User: What is the target here, and which part of it does the nanobody cover? These are the sequences I have.
Target: MTTIQKTVRINADIDSVWAKISDTAGISNLIGFLASSVQNGDTRTCTLDQGGELVEKIISVDPKLKRVMYSITKSPLNMEFHAASMQVNETENGSELVWTVDLLPPESVEHMEPMLAGACADMETTLAS
Starting nanobody: EVQLVESGGGLVQAGGSLRLFCAASGFDVSKVVIAWLRQAPGKRREWVALILRNGQTFYADSVKDRFTISRDNAKNTVSLQMNSLKPEDTAIYFCARFLGFRITLWGQGTQVTVSS

The two are predicted to dock like this:
Amino acid sequence: MTTIQKTVRINADIDSVWAKISDTAGISNLIGFLASSVQNGDTRTCTLDQGGELVEKIISVDPKLKRVMYSITKSPLNMEFHAASMQVNETENGSELVWTVDLLPPESVEHMEPMLAGACADMETTLAS
Amino acid sequence: EVQLVESGGGLVQAGGSLRLFCAASGFDVSKVVIAWLRQAPGKRREWVALILRNGQTFYADSVKDRFTISRDNAKNTVSLQMNSLKPEDTAIYFCARFLGFRITLWGQGTQVTVSS
């Protein structure tokens, strides 16, 4: 399986969560292992707190769908393919983020999934603040 | 030499408990992310639990509230307490070191078998 999907429940209204998710340049404010994030046009470069960097292309920010799509184009992982979406939805008691990541080769899943889980745990708090 | 060595595996009845240990040498476990992963027969290896440098812990949904990862900086070890074990927890358990987004070191694995 080459798809990872995580759902984050957030105790905040959808407009406040979307404001943070749609501010793509500010991603390092949401995820603790990102030391910094700089965006120039559609290219986002994140520095990892453990060393190394991610270079990402922001593919779409859709306020009607409340969805961001991006791709990692350079990382410490040697991936053949990566595409990810962050979908914000309203829920009965707040909001949720559905974070879907498709990647190749399949062996990249065991590297990516634990780190994605850590990012989701951070976002449960940082998206609600 | 830089290595991770797992221990504590064995045979246990369903509903029982087991504690796994991961001993590190050649580096400080508090300076890296450590995870437990497992591989059941015929399945891909999957993550189970991780502990960040700052001590935060995270768990796969399948083990949440049953497993606890912890770190002993004085002994340079990471452990996995496994409670309420089920037959589907049967697997080879590995500890792994992350640097950045990449696993850079694996242990040899320890077998856990849960009988019904």

Expert: The target is an SRPBCC family protein from Alphaproteobacteria, possibly one domain of it. The site combines helix residues between P106 and T125, strand residues such as L48 and L54, and loop residues such as F33, D49, Q50 and L77. It is largely oily, with acidic spots at D49, E110, E113 and D122. On the nanobody, F101 sits deepest in the oily part, R53 pairs with the target's D49, and R45 with its E110. Both chains are numbered sequentially. Structures and outcomes alike are computed: what follows are predicted changes in binding, and nobody has measured them.

User: Take the first trial: L to D at position 50, F to E at position 101 and R to H at position 102. What do those residues touch, and what happens?

Expert: In the parent sequence, L50 in CDR2 rests on the target's P114. In CDR3, F101 reaches F33, L48, L54, L77, M112 and M115, while R102 lies against L77. The set is computed to be highly unfavorable, so the parent sequence stays. The model finds no trustworthy placement, leaving no new contacts to read. A likely reason is that D and E put negative charge where the target offers oily side chains, though the three edits can't be separated.

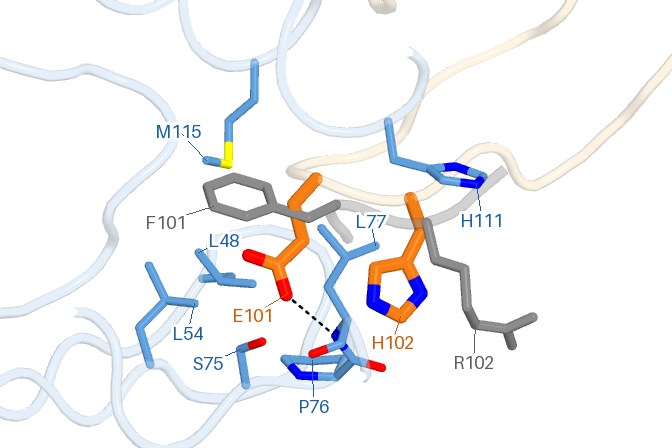
F to E at position 101 and R to H at position 102, near the target's L48, L54, L77 and M115; old side chains are gray, new ones orange and target residues blue. Here and below, any dashes link polar atoms that lie close in one sampled model; some don't hold up in repeat predictions, and the text doesn't count them.

User: Now F to Y at position 101, R to H at position 102 and I to L at position 103. Does this CDR3 set fare differently?

Expert: F101 and R102 start from the contacts just described. I103 packs against the target's E110 and H111, and its backbone hydrogen-bonds to H111. Computed binding stays about level, and the parent sequence is kept. Y101 still covers L48, L54, M112 and M115, and adds P76. H102 moves to H111, and L103 keeps the backbone bond. Probably the swaps are mild: Y keeps an aromatic ring, and L is as oily as I.

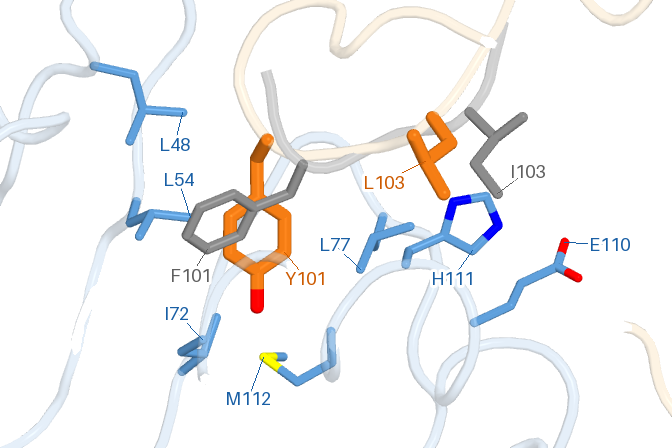
F to Y at position 101 and I to L at position 103, beside the target's L48, L54, H111 and M112.

User: What about V to T at position 33, R to N at position 102 and I to T at position 103?

Expert: V33, in CDR1, only grazes the target's Q50. R102 lies on L77, and I103 holds E110 and H111. By the score the result is far inferior, and the edits are dropped. No dependable pose comes out, so the new contacts are unknown. The shorter, more polar side chains probably suit this oily edge poorly, but the trial doesn't say which edit matters most.

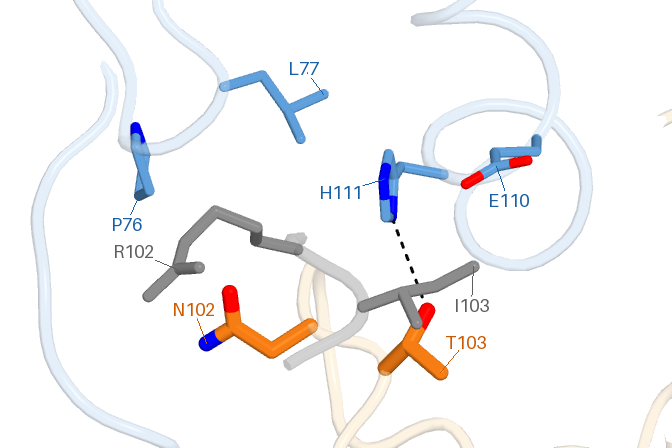
R to N at position 102 and I to T at position 103, facing the target's P76, L77, E110 and H111.

User: Then R to M at position 53 with F to L at position 58, both in CDR2?

Expert: R53 forms a salt bridge with the target's D49, hydrogen-bonds to that residue's backbone and leans on Q50. F58 covers G118 and A121. The pair is predicted to impair binding severely, and the parent sequence stands. Again the model can't place the variant reliably. M has no charge to offer D49, which may be the main loss; the share due to position 58 is unknown.

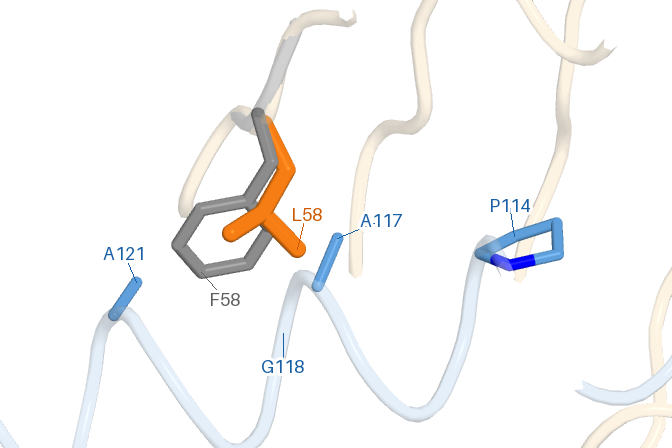
F to L at position 58, laid onto the earlier design's pose, near the target's P114, A117, G118 and A121.

User: Next is a single edit, V to Y at position 33. What does it do?

Expert: V33 has only that light touch on the target's Q50. Computed binding goes up, and since nothing else changes, the credit belongs to this edit. Y33 packs on F33, Q50 and M115 and hydrogen-bonds to D49, while the nanobody's F101 and R102 both pick up P76. The larger aromatic side chain likely fills space that V leaves open. Y33 joins the parent sequence.

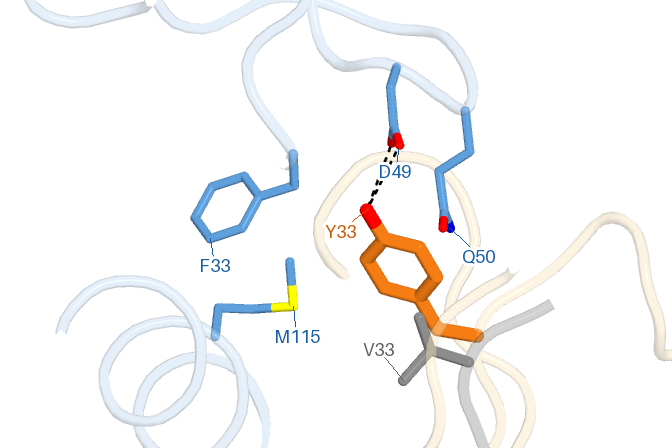
V to Y at position 33, among the target's F33, D49, Q50 and M115.

User: With Y33 in place, what of K to N at position 31 and F to V at position 58?

Expert: K31 has no lasting contact with the target, and F58 lies over G118 and A121. The double edit is superior by the score and is carried forward. N31 now makes a backbone hydrogen bond to Q50, V58 sits on A117, and the nanobody's W47 gains E113. A smaller side chain may fit better beside the target's small A and G residues, but the two edits share the credit.

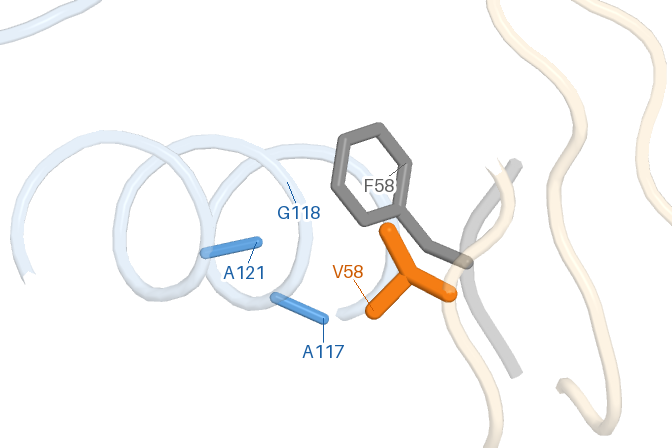
F to V at position 58, by the target's A117, G118 and A121.

User: Now V to L at position 58 and I to H at position 103?

Expert: V58 packs on the target's A117; I103 packs on E110 and H111 and keeps its backbone bond to H111. This is predicted to impair binding, and the parent sequence is unchanged. L58 actually touches more, A117 and A121, but H103 has no lasting contact and N31 loses its bond to Q50. The lost contacts around 103 and 31 probably outweigh the gain at 58.

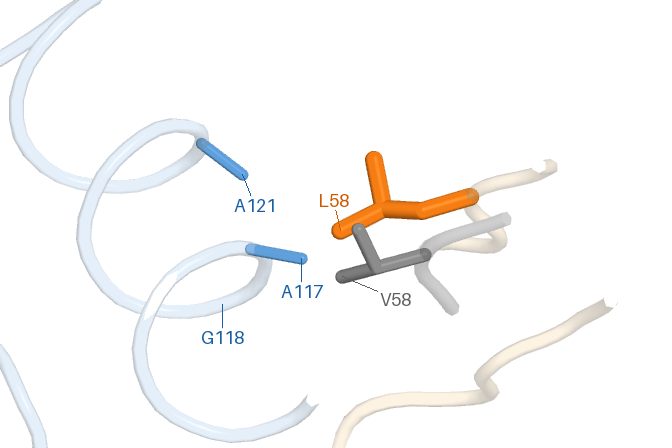
V to L at position 58, by the target's A117, G118 and A121.

User: And F to W at position 98, L to I at position 99 and R to S at position 102?

Expert: F98 packs on the target's H111, P114 and M115, L99 on Q50, and R102 on P76 and H111. Together the edits are computed to be very unfavorable, and none is kept. W98 holds the same three residues and I99 still meets Q50, but S102 only skims its neighbors. R53 trades its salt bridge with D49 for a hydrogen bond to that residue's backbone, and N31 loses Q50. The weakened charge pairing may contribute, though these contacts hardly explain so large a drop.

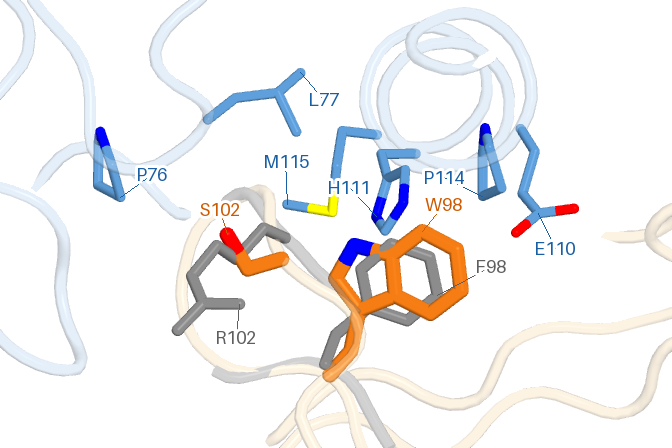
F to W at position 98 and R to S at position 102, near the target's L77, H111, P114 and M115.

User: How about Q to R at position 56, V to A at position 58 and F to Y at position 98?

Expert: Q56 skims the target's A121 and D122, V58 sits on A117, and F98 on H111, P114 and M115. The score is essentially unmoved, so the parent sequence remains. R56 packs on A121 and D122 and forms a salt bridge with D122, A58 still meets A117, and Y98 keeps its packing while hydrogen-bonding to the backbone of E110. The contacts don't show why these additions bring no predicted gain.

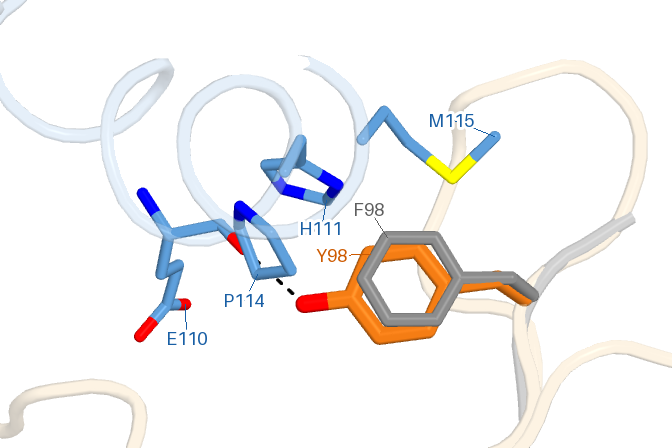
F to Y at position 98, beside the target's E110, H111, P114 and M115.

User: Then V to P at position 32 and L to G at position 50?

Expert: V32 just brushes the target's Q50, while L50 packs on P114. By the score the pair is inferior and goes no further. P32 behaves as V did, and G50 has no lasting contact. Y33 moves onto P114, but gives up F33. The likely cost is the oily side chain missing at 50, although P at 32 can't be cleared.

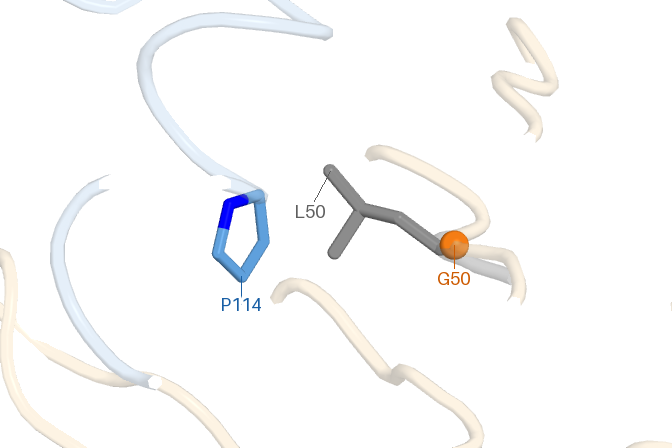
L to G at position 50, opposite the target's P114.

User: What follows from N to G at position 31, Y to V at position 33 and L to K at position 50?

Expert: N31 has its backbone bond to the target's Q50, Y33 packs on F33, Q50 and M115 and hydrogen-bonds to D49, and L50 rests on P114. Computed binding goes down sharply, and the parent sequence holds. The model gives no reliable pose. Losing the aromatic ring at 33 fits the earlier gain from adding it, but the other two edits may matter as much.

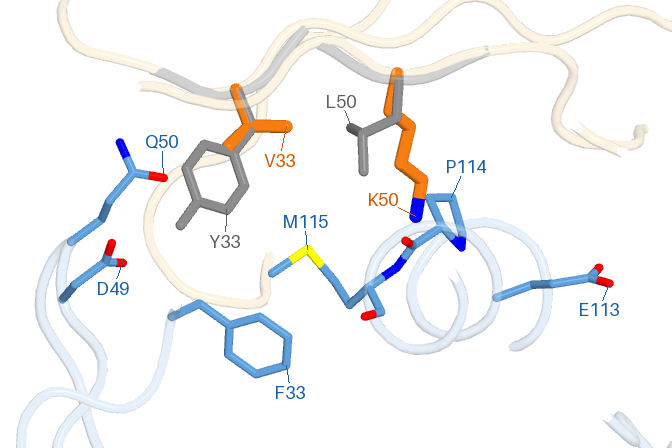
Y to V at position 33 and L to K at position 50, laid onto the earlier design's pose, near the target's F33, D49, Q50 and P114.

User: Another single edit: G to Q at position 100?

Expert: G100 makes only faint contact with the target's L48, Q50, G51 and P76. The edit is computed to be neutral, and the parent sequence keeps G. Q100 packs on G51. That contact is probably too small to count for much, but the trial does show that a longer polar side chain is tolerated here.

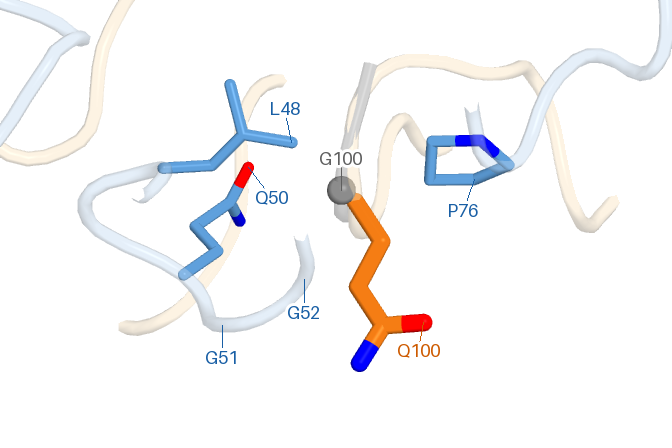
G to Q at position 100, around the target's L48, Q50, G51 and P76.

User: Y to I at position 33 and I to K at position 103?

Expert: Y33 still has F33, Q50, M115 and D49 on the target, and I103 has E110 and H111. The pair is predicted to impair binding heavily and is set aside. No credible pose emerges. I is oily but lacks the aromatic ring, which may be what position 33 needs; K at 103 is an equally possible culprit.

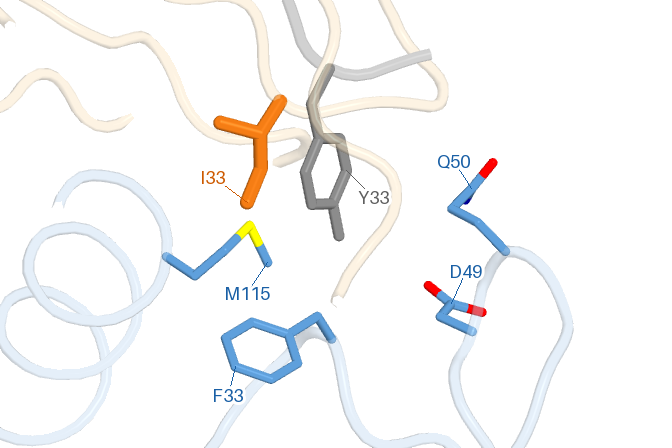
Y to I at position 33, among the target's F33, D49, Q50 and M115.

User: Now Q to K at position 56, G to W at position 100 and I to G at position 103?

Expert: Q56 and G100 touch the target only lightly, whereas I103 packs on E110 and H111 with a backbone bond to H111. The trio is computed to be favorable, and all three edits enter the parent sequence. K56 packs on A121 and hydrogen-bonds to its backbone and to T125. W100 covers F33, L48, Q50, P114 and M115. G103 loses its steady contacts, and L50 loses P114. The broad aromatic surface of W likely offsets those losses, though the trial can't divide the credit.

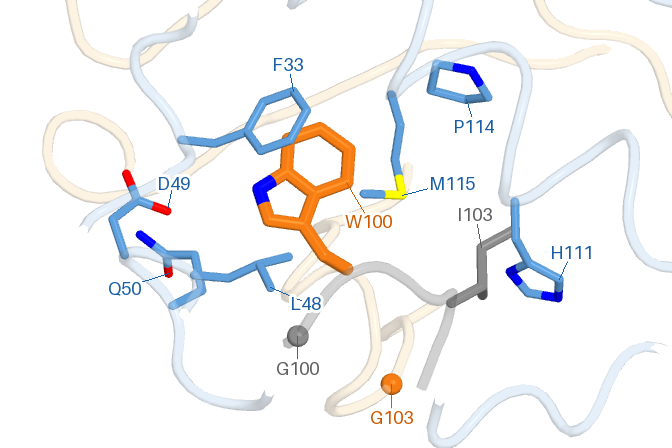
G to W at position 100 and I to G at position 103, near the target's F33, L48, Q50, H111 and M115.

User: From there, R to S at position 53, F to I at position 98 and F to L at position 101?

Expert: R53 has its salt bridge with the target's D49, F98 packs on P114, and F101 on L48, L54, S75, P76, L77 and M115. By the score this is inferior, and the parent sequence stays. S53 barely meets D49 and I98 barely meets Q50, while L101 still has a wide set of contacts, including L48, L54 and M115. The missing charge at 53 is a plausible cause, alongside the lost ring at 98.

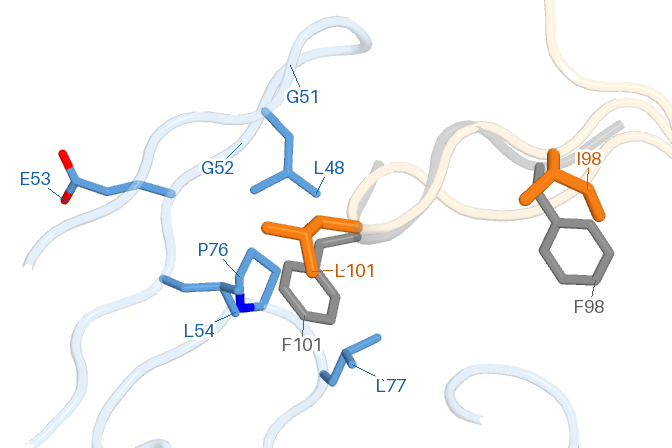
F to I at position 98 and F to L at position 101, by the target's L48, G52, L54, P76 and L77.

User: Y to L at position 33, L to F at position 52 and L to A at position 99?

Expert: Y33 packs on the target's F33, D49 and Q50 and hydrogen-bonds to D49; L52 touches G118, and L99 touches Q50. Computed binding falls a long way, and nothing is carried over. L33 and A99 barely reach Q50 and M115, F52 stays on G118, and the whole modelled pose shifts. W47 loses E113 and P114, and N31 loses Q50. The smaller side chains at 33 and 99 probably anchor the loops less well.

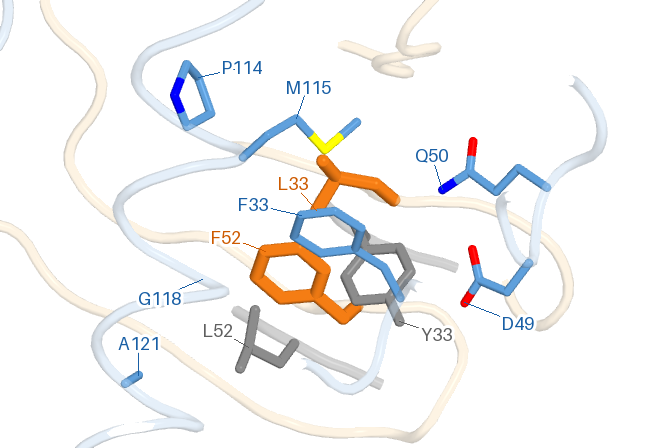
Y to L at position 33 and L to F at position 52, near the target's F33, D49, Q50 and G118.

User: And V to Y at position 32, W to Q at position 100 and R to I at position 102?

Expert: V32 brushes the target's Q50. W100 covers F33, L48, Q50, P114 and M115, and R102 packs on G51 and hydrogen-bonds to the backbone of Q50. The set is predicted to improve binding and becomes part of the parent sequence. Y32 packs on Q50, Q100 on G51, and I102 on L77 and H111. L50 regains P114 and F98 regains H111, while Y33 gives up D49 but gains M115. Oily I likely suits L77 better than charged R does, but the three edits arrive together.

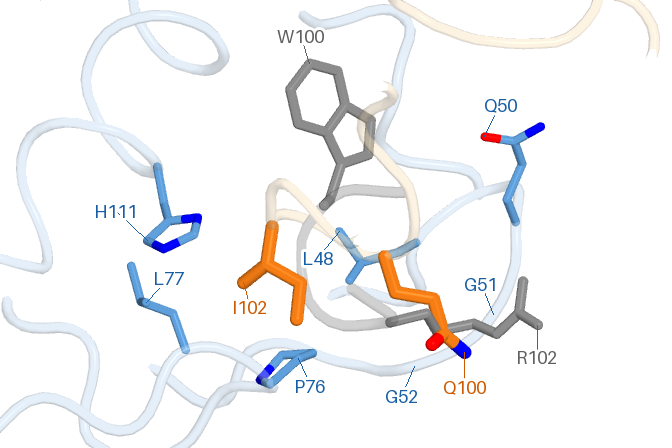
W to Q at position 100 and R to I at position 102, beside the target's L48, G51, L77 and H111.

User: Next, F to T at position 98, L to G at position 99 and Q to R at position 100?

Expert: F98 packs on the target's H111, P114 and M115, L99 on Q50, and Q100 on G51. The trio is computed to be unfavorable, and the parent sequence stands. R100 packs on Q50 and hydrogen-bonds to its backbone, but T98 and G99 only skim their neighbors, and L50 loses P114. Removing bulk at 98 and 99 probably costs more than R100 returns.

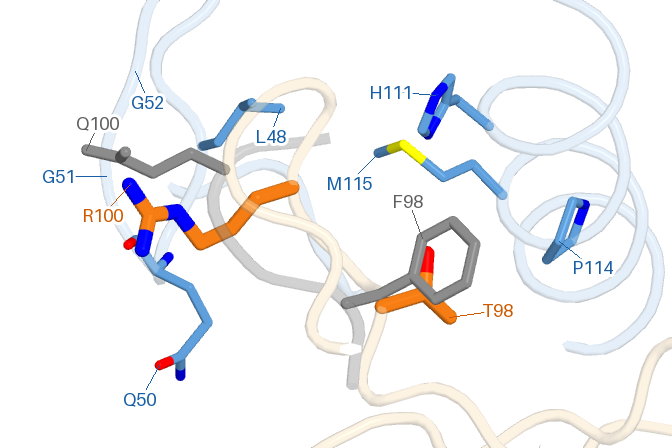
F to T at position 98 and Q to R at position 100, near the target's Q50, G51, H111 and P114.

User: So which sequence comes out on top overall?

Expert: The one carrying Y32, Q100 and I102, together with the earlier N31, Y33, K56, V58 and G103. It is computed to be far superior to the starting design, with a confident predicted interface.
Final nanobody: EVQLVESGGGLVQAGGSLRLFCAASGFDVSNYYIAWLRQAPGKRREWVALILRNGKTVYADSVKDRFTISRDNAKNTVSLQMNSLKPEDTAIYFCARFLQFIGTLWGQGTQVTVSS

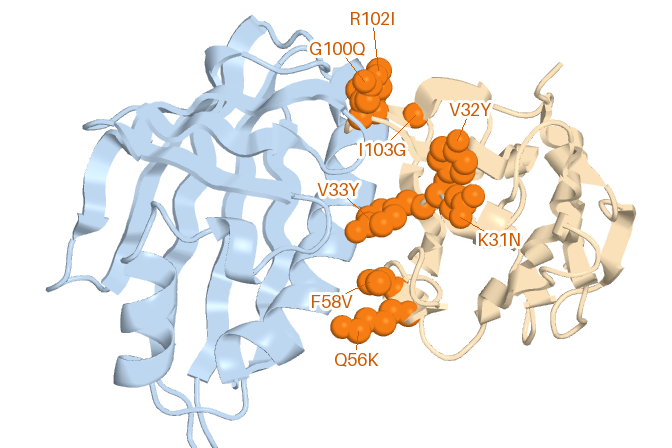
The whole final complex, with the target in pale blue, the nanobody in pale orange and the side chains that differ from the start as orange spheres.

User: What does this target want from a binder?

Expert: The predictions favor an aromatic side chain at 33 above all: Y wins there on its own, and every trial with T, V, I or L scores far lower, though always with other edits. Its bond to D49 is absent from the final model, so the ring's packing on F33 and M115 seems to matter more.

At 101, F or Y suits the oily pocket of L48, L54, M112 and M115; sets with E or L score lower. At 98, F or Y looks safest over H111, P114 and M115, while sets with W, I or T all lose. L is favored at 50 against P114, and at 99 against Q50, although every replacement was tested in company.

R53 should probably stay to pair with D49. R45 pairs with E110, and W47 lies on E113, P114 and A117; neither was varied. Near A117 and A121, a small V at 58 and a long basic K at 56 look favorable, but their separate worth is unproven.

Other positions are more forgiving. At 100, G and Q score alike when swapped alone. At 102, I is in the best design, while H appears in both a neutral and a poor set. At 103, G is accepted, and its backbone bond to H111 is back in the final model, so a large side chain isn't essential there.

What to avoid, on these predictions, is acidic charge in the oily center, loss of the ring at 33, and loss of the positive charge facing D49.